# Tuning a helical minibinder against a TPR repeat protein

The target is a tetratricopeptide TPR_1 repeat-containing protein from Hallella multisaccharivorax, possibly a single domain of it: MGNMLLNEKKNTEDALKYFNKVLEYHPDNAVALANIGVAMTKQSNYDDAIIFFAKSIKADSKYANGYHGLALCYYNLQDYQKAFDISQDGLHKSVMSPENPNVYSQLCQLSINSAQHIVKNTDYSEVRNSIIDEL

The starting binder has 69 residues: SNLNMADGIDAMFVWQFQKGWISKKEARKQLKKVDKALEKIENGGDPEEISDELNELFQTVMDIKAANQ

Backbone model:
């Protein structure tokens, strides 16, 4: 099993340096953009991370990690509607390139978790009963 | 887990009905399929068979979203 995810601030800063250097030579590198977003989420800087994940998706609309990162940012900001919508978009648009089955599982789980939060903020049981009971 | 997935799919269909993406009749149809999967989970049914059913239901959720973009 892995290890405890102790990400030192310096390791995150070194990753940012590296991927910003990659972007100097390859400004539309979806992987580098997404990894900068990841580094920013580790610093709890979700507003900036959103910008980089959105750029990653624009650079490669089939790159599942871009969608997962973006949806996770909105999830942590408790915007469960956006988290749900973006994770669903990722599952739909990334289906043709399933190189990382873990990312598909993560998008699916994030979709599910987001929907459960949306339900808690609505009269889910009443709506469900109205659908089932024909009233 | 299958239970978490079934619960999430259930919420997704209810939400799609609230958005007006599917009719009440279509939502009822899909929720009854979720109920059957939940019943199989409760009765100790084969996890892989249940997972396959839930994956089909999840694909239906995705197809509905794609049709309403």
């Amino acid at each position: 099993m892995g290890n405890m995810l102790l990400n030192e601030k310096k390791n995150t800063e070194d990753a940012l340096k590296y991927f910003n250097k990659v972007l100097e030579y390859h400004p539309d590198n979806a992987v580098a953009l997404a990894n900068i977003g990841v580094a920013m989420t580790k610093q709890s800087n979700y507003d900036d991370a959103i910008i980089f994940f959105a750029k990653s998706i624009k650079a490669d609309s089939k790159y599942a990690n871009g969608y997962h990162g973006l949806a996770l940012c909105y999830y942590n900001l408790q915007d469960y509607q956006k988290a749900f919508d973006i994770s669903q978009d990722g599952l739909h648009k990334s289906v043709m390139s399933p190189e990382n089955p873990n990312v598909y599982s993560q998008l699916c789980q994030l979709s599910i978790n987001s929907a459960q939060h949306i339900v808690k903020n609505t009269d889910y049981s009443e709506v469900r009963n109205s659908i089932i009971d024909e009233l | 887990s299958n239970l978490n997935m079934a619960d999430g799919i259930d919420a997704m269909f209810v939400w799609q009905f609230q958005k007006g993406w599917i009719s009440k009749k279509e939502a009822r149809k899909q929720l009854k399929k979720v109920d059957k999967a939940l019943e199989k989970i409760e009765n100790g049914g084969d996890p892989e068979e249940i997972s396959d059913e839930l994956n089909e239901l999840f694909q239906t959720v995705m197809d509905i979203k794609a049709a309403n973009q």

The site is mostly helical. Binder helix 1 lies across target F84, V119, Y124 and V127. Helix 2 covers target R128, I131 and I132, while helix 3 reaches Q88, D89, L91 and C108.

All structures and outcomes here are computed, not measured, so real binding may differ. Each design is built from, and compared with, the best so far, called the incumbent. Changes always refer to binder residues.

## 1. K65R

K65R leaves predicted affinity about the same. On helix 3, arginine keeps lysine's salt bridge to target D89 but loses the contact with Q88. The starting design remains the incumbent.

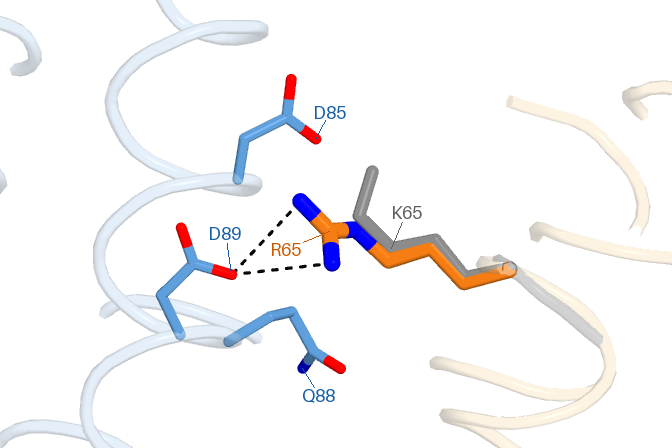
K65R beside target D85, Q88 and D89, with the old side chain gray, the new one orange and target residues blue. Only one of the repeated predictions is pictured each time, with dashes for its possible hydrogen bonds; only those that persist from model to model count as bonds in the text.

## 2. L31R and F58L

L31R with F58L is expected to reduce affinity. In the incumbent, L31 on helix 2 rests against target R128, I131 and I132, and F58 on helix 3 meets target C108. The variant cannot be placed reliably, and this pair alone cannot tell us which change is responsible.

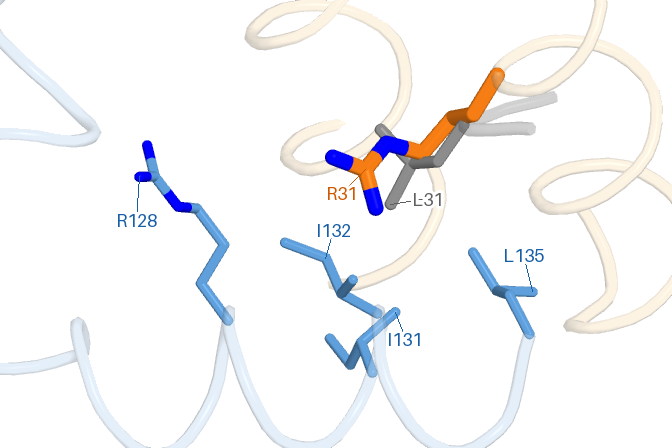
L31R near target R128, I131, I132 and L135.

## 3. L31F

L31F comes out behind in the prediction, with an uncertain binding pose. Phenylalanine is still hydrophobic, so shape may matter: a rigid ring might not fit where leucine meets the two target isoleucines.

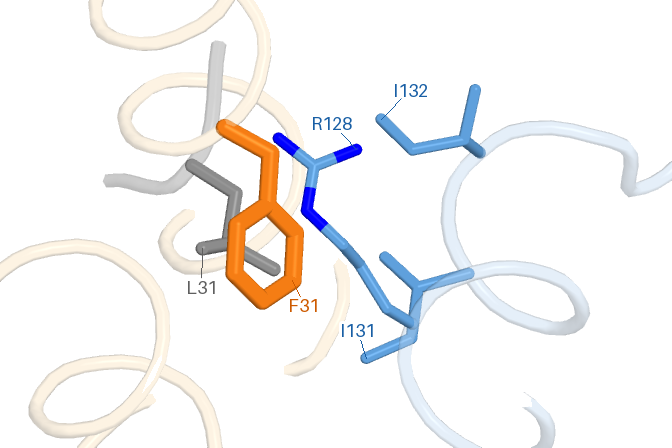
L31F with target R128, I131 and I132.

## 4. L31R

L31R alone is predicted to destabilize the complex, so it needs no help from F58L to do harm. There is no dependable pose to inspect, but a positive charge plausibly suits neither the target's isoleucines nor its R128. Leucine stays.

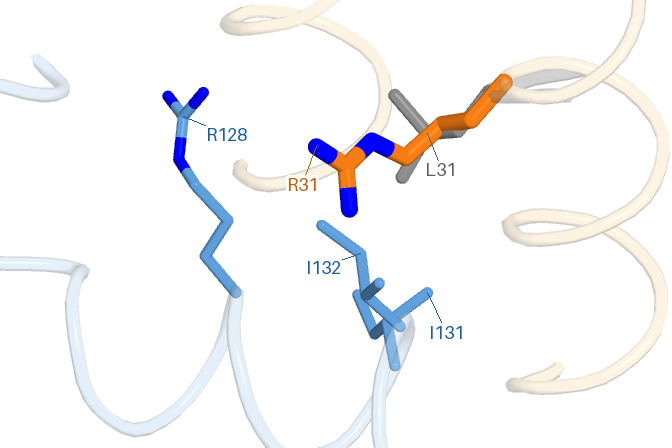
L31R alongside target R128, I131 and I132.

## 5. Q18N

Q18N is neutral in the prediction and is not kept. Glutamine on helix 1 leans on target V127, whereas the shorter asparagine only grazes it, suggesting that this contact contributes little.

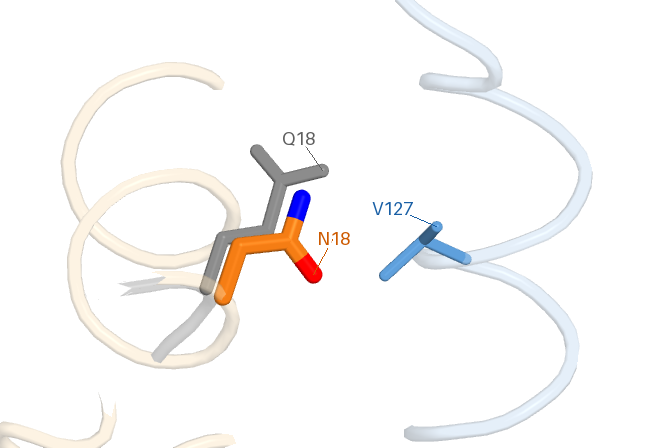
Q18N next to target V127.

## 6. G8K and D10E

Combining G8K and D10E on helix 1 gives a predicted loss. G8 sits just within reach of target I112, A115 and Q116, while D10 hydrogen-bonds to target Y124 and forms a salt bridge with R128. Lysine might crowd the interface, or the longer glutamate might misalign those bonds, but the new pose is too uncertain to say.

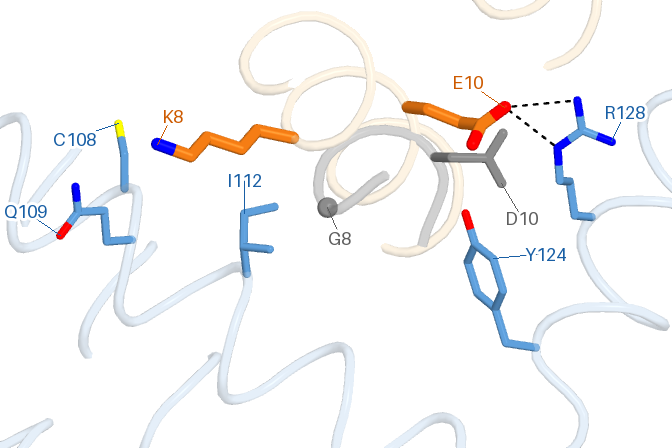
G8K and D10E among target C108, Q109, I112, Y124 and R128.

## 7. F17Y and F58L

F17Y with F58L leaves expected affinity essentially unchanged. Tyrosine on helix 1 preserves the ring's contacts with target V127 and I131. Leucine loses steady contact with target C108, which therefore looks dispensable, unless the tyrosine compensates. Neither change is retained.

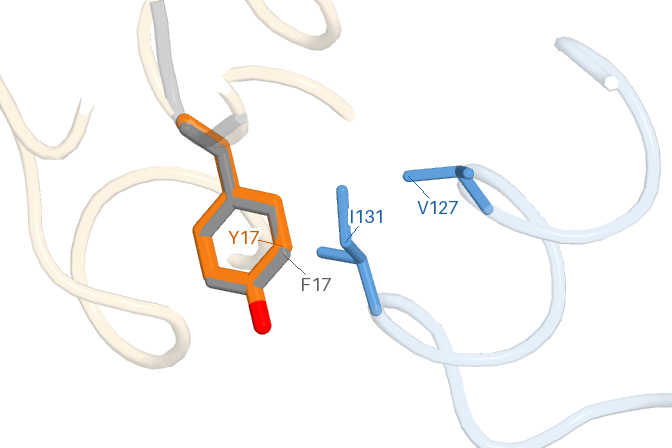
F17Y beside target V127 and I131.

## 8. K24I and R28Q

The predicted effect of K24I with R28Q is negative. On helix 2, K24 and R28 hydrogen-bond to the target backbone at S130 and I131, respectively. Long, positive side chains suit the exposed carbonyls at a helix end, so removing them may explain the loss, though the variant's placement is unreliable.

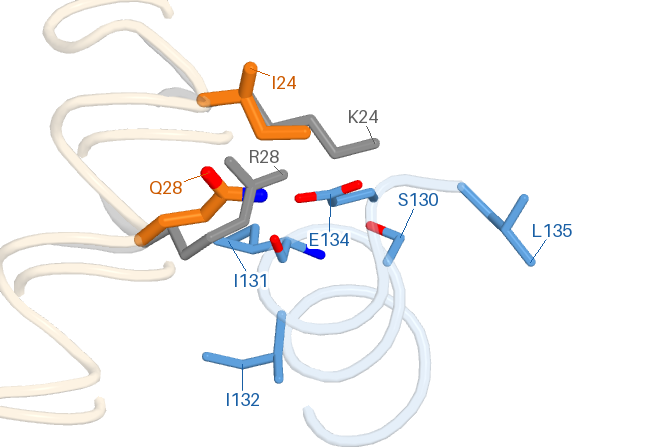
K24I and R28Q laid onto the incumbent's pose, near target S130, I131, I132 and E134.

## 9. M12I and F58L

M12I with F58L comes out level in the prediction. On helix 1, isoleucine keeps methionine's contact with target F84 but not those with S111 and I112, and L58 hardly reaches target C108. Binder R28 gains a salt bridge to target E134, possibly offsetting these losses. The starting design is still the incumbent.

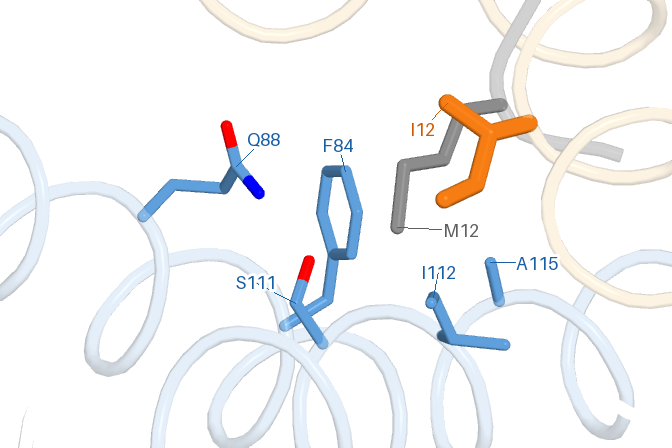
M12I with target F84, Q88, S111, I112 and A115.

## 10. W21F and K32R

W21F with K32R is expected to enhance affinity greatly, and both are carried forward. Neither original residue has a stable target contact. Now F21, in the loop after helix 1, sits against target H92, while R32 on helix 2 brushes target I132 and E134.

Helix 1 also settles differently. D7 reaches target V119, D10 adds a backbone hydrogen bond with Y124, A11 trades A115 for F84, and M12 leaves S111 and I112. The smaller ring may allow better seating, but neither change is tested alone.

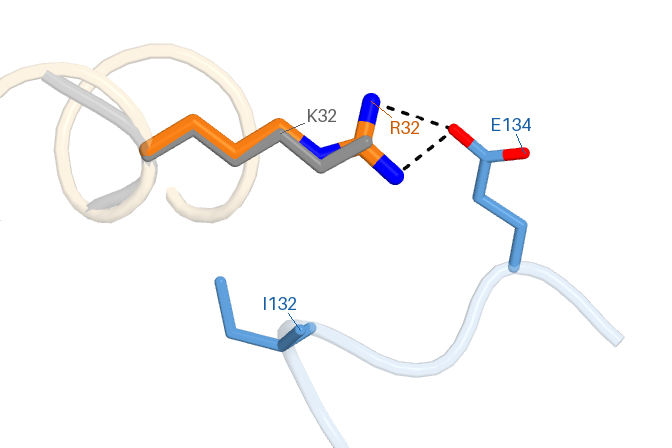
K32R near target I132 and E134.

## 11. N4S and D7Y

N4S with D7Y brings a predicted gain and becomes the incumbent. Early in helix 1, S4 replaces asparagine's hydrogen bond and packing against target Q116 with a backbone hydrogen bond. Y7 covers target Q116 as well as V119. An aromatic ring plausibly suits a valine neighbor better than a carboxylate does, although the credit belongs to the pair.

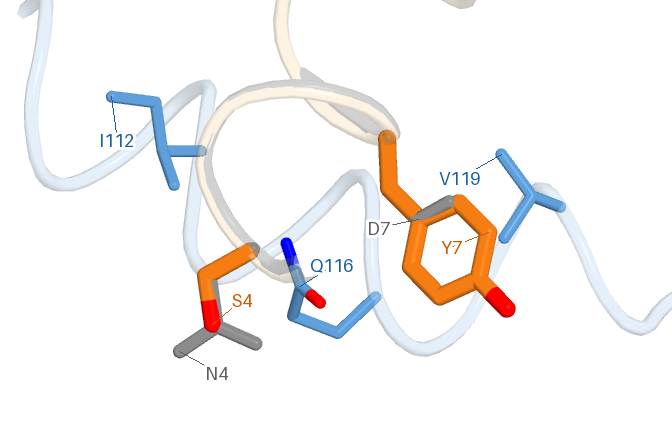
N4S and D7Y beside target I112, Q116 and V119.

## 12. A11P

A11P is predicted to destabilize the complex severely. Alanine nestles against target F84 and Y124, with a backbone hydrogen bond to the latter. Proline holds none of these contacts, and the binder shifts, pulling Y7 off the target and breaking D10's backbone bond to Y124. Lacking an amide hydrogen, proline probably distorts helix 1.

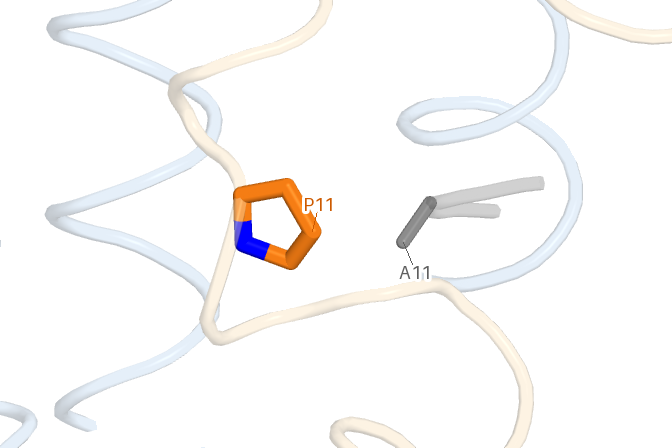
A11P, with the old binder laid onto the new pose and no target residue close enough to draw.

## 13. M12L and Q18K

M12L with Q18K falls far behind in the prediction. L12 keeps target F84 and adds Q88, while K18, like the glutamine in this incumbent, only skims V127. Binder W15 loses its contact with target D89. These modest differences do not explain so large a drop.

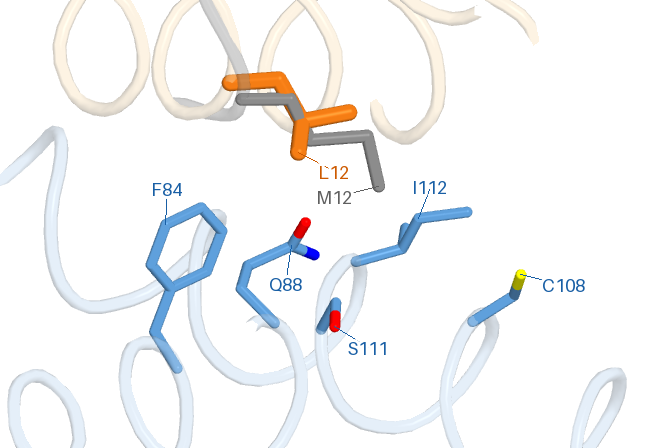
M12L among target F84, Q88, C108, S111 and I112.

## 14. F17M and L31Q

F17M with L31Q produces a large predicted loss. M17 still meets target I131, but Q31 gives up I131, I132 and the backbone hydrogen bond to R128, retaining only packing against R128. Binder S4 and Y7 lose their hold on target Q116, and D10 loses its backbone bond to Y124, although M62 gains target Y104. A polar residue at 31 is a likely culprit, but F17M may contribute.

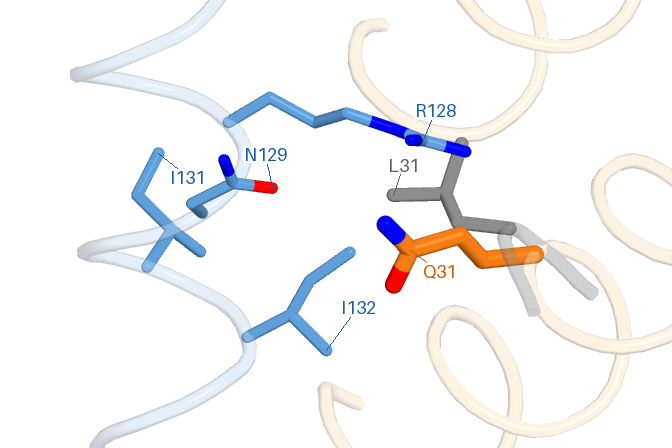
L31Q with target R128, N129, I131 and I132.

## 15. F21L and R28M

F21L with R28M is expected to reduce affinity. L21 still contacts target H92. M28 stays against target I132 and E134 but cannot make arginine's hydrogen bonds to the I131 and I132 backbone. That may be the cost, though losing the ring at 21 could also matter. New contacts from binder W15 to H92 and binder Q18 to V127 do not rescue the design.

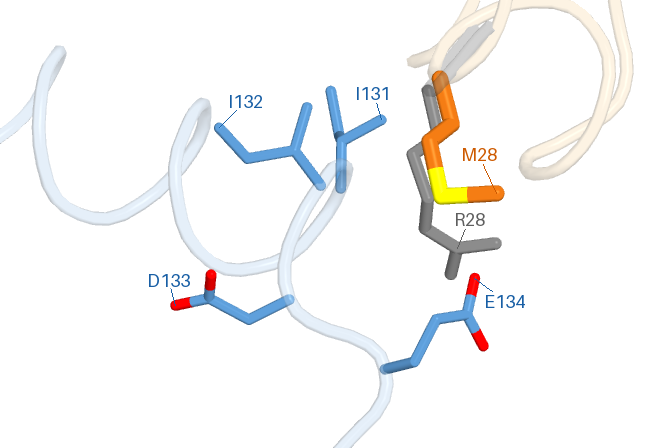
R28M near target I131, I132, D133 and E134.

## 16. K65R

K65R on the current incumbent is predicted to stabilize the complex and is kept. Here lysine touches target L91 and hydrogen-bonds to its backbone. Arginine gives up that bond but spans L91 and H92, and the salt bridge to target E134 passes from binder R32 to R28.

The same change is neutral in design 1, where position 65 faces target D89. Either side chain can supply a charge there, whereas arginine's flat guanidinium may offer extra packing beside histidine.

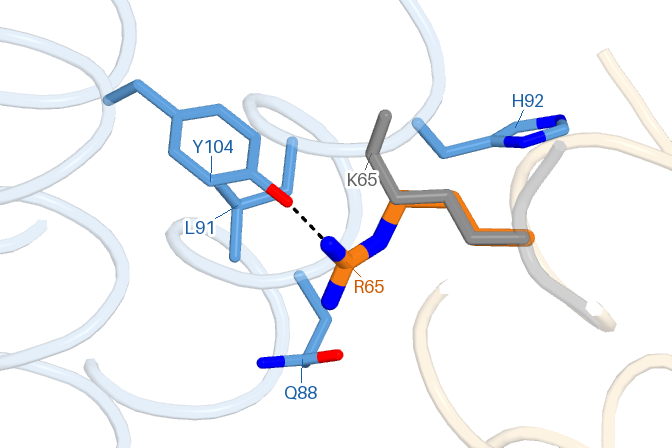
K65R alongside target Q88, L91, H92 and Y104.

## 17. K24Y

K24Y makes no appreciable difference to predicted affinity, so lysine stays. Tyrosine remains against target I131 and moves the hydrogen bond from the S130 backbone to that of I131. Binder R28 exchanges its bonds to the target backbone for packing against I131, and L31 loses its packing against R128. The trades appear to cancel.

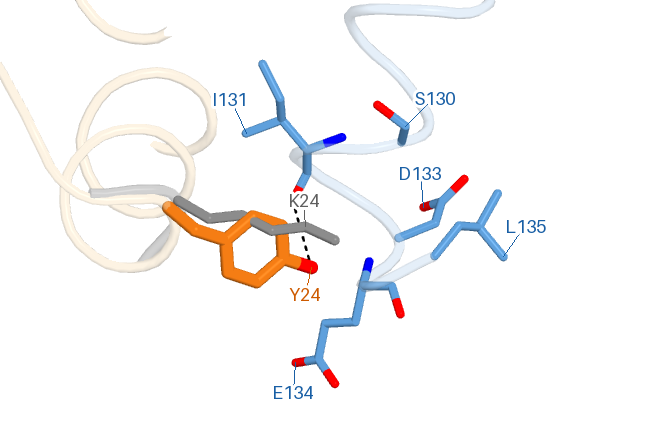
K24Y with target S130, I131, D133, E134 and L135.

## 18. Q18N

Q18N again ties with the incumbent in the prediction and is not adopted. Both amides make only glancing contact with target V127, so shortening the side chain probably has little to disturb.

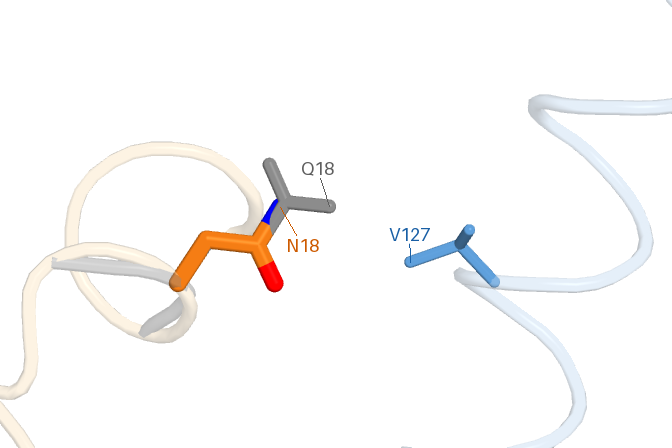
Q18N beside target V127.

## What the predictions favor

The best design carries N4S, D7Y, W21F, K32R and K65R, and comes out far ahead of the start in the prediction: SNLSMAYGIDAMFVWQFQKGFISKKEARKQLRKVDKALEKIENGGDPEEISDELNELFQTVMDIRAANQ

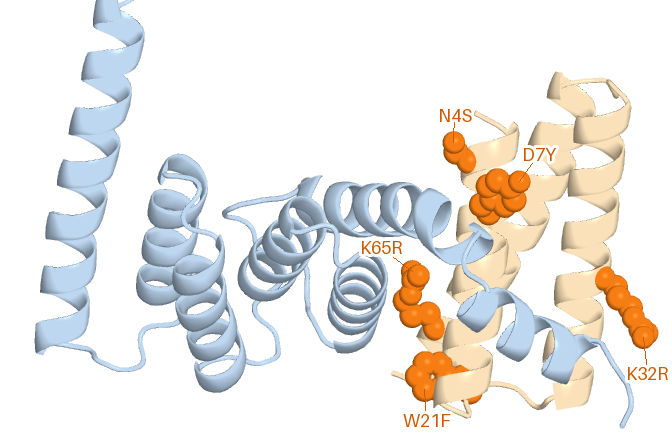
The final complex, with the target pale blue, the binder pale orange and side chains that differ from the start as orange spheres.

On helix 1, the predictions favor S4 paired with an aromatic Y7 at target Q116 and V119, and a helix-compatible alanine at 11 against F84. Binder D10 engages target Y124 and R128. Binder V14, W15, K19 and D35 add packing and salt bridges, though they are never varied.

On helix 2, the preferred arrangement is leucine at 31 against target I131 and I132, with hydrogen-bond donors at 24 and 28 facing the target backbone. Lysine or tyrosine serves at 24, and both designs that replace R28 fall behind, each with a second change.

Around target L91 and H92, the predictions favor F21, introduced together with R32, and arginine at 65 once that position faces this patch. Binder positions 17, 18 and 58 appear to tolerate tyrosine, asparagine and leucine, respectively.

The predictions argue against proline at 11 and against arginine or phenylalanine at 31. They also disfavor the pairs F17M/L31Q, G8K/D10E and M12L/Q18K, where blame cannot be assigned to a single change.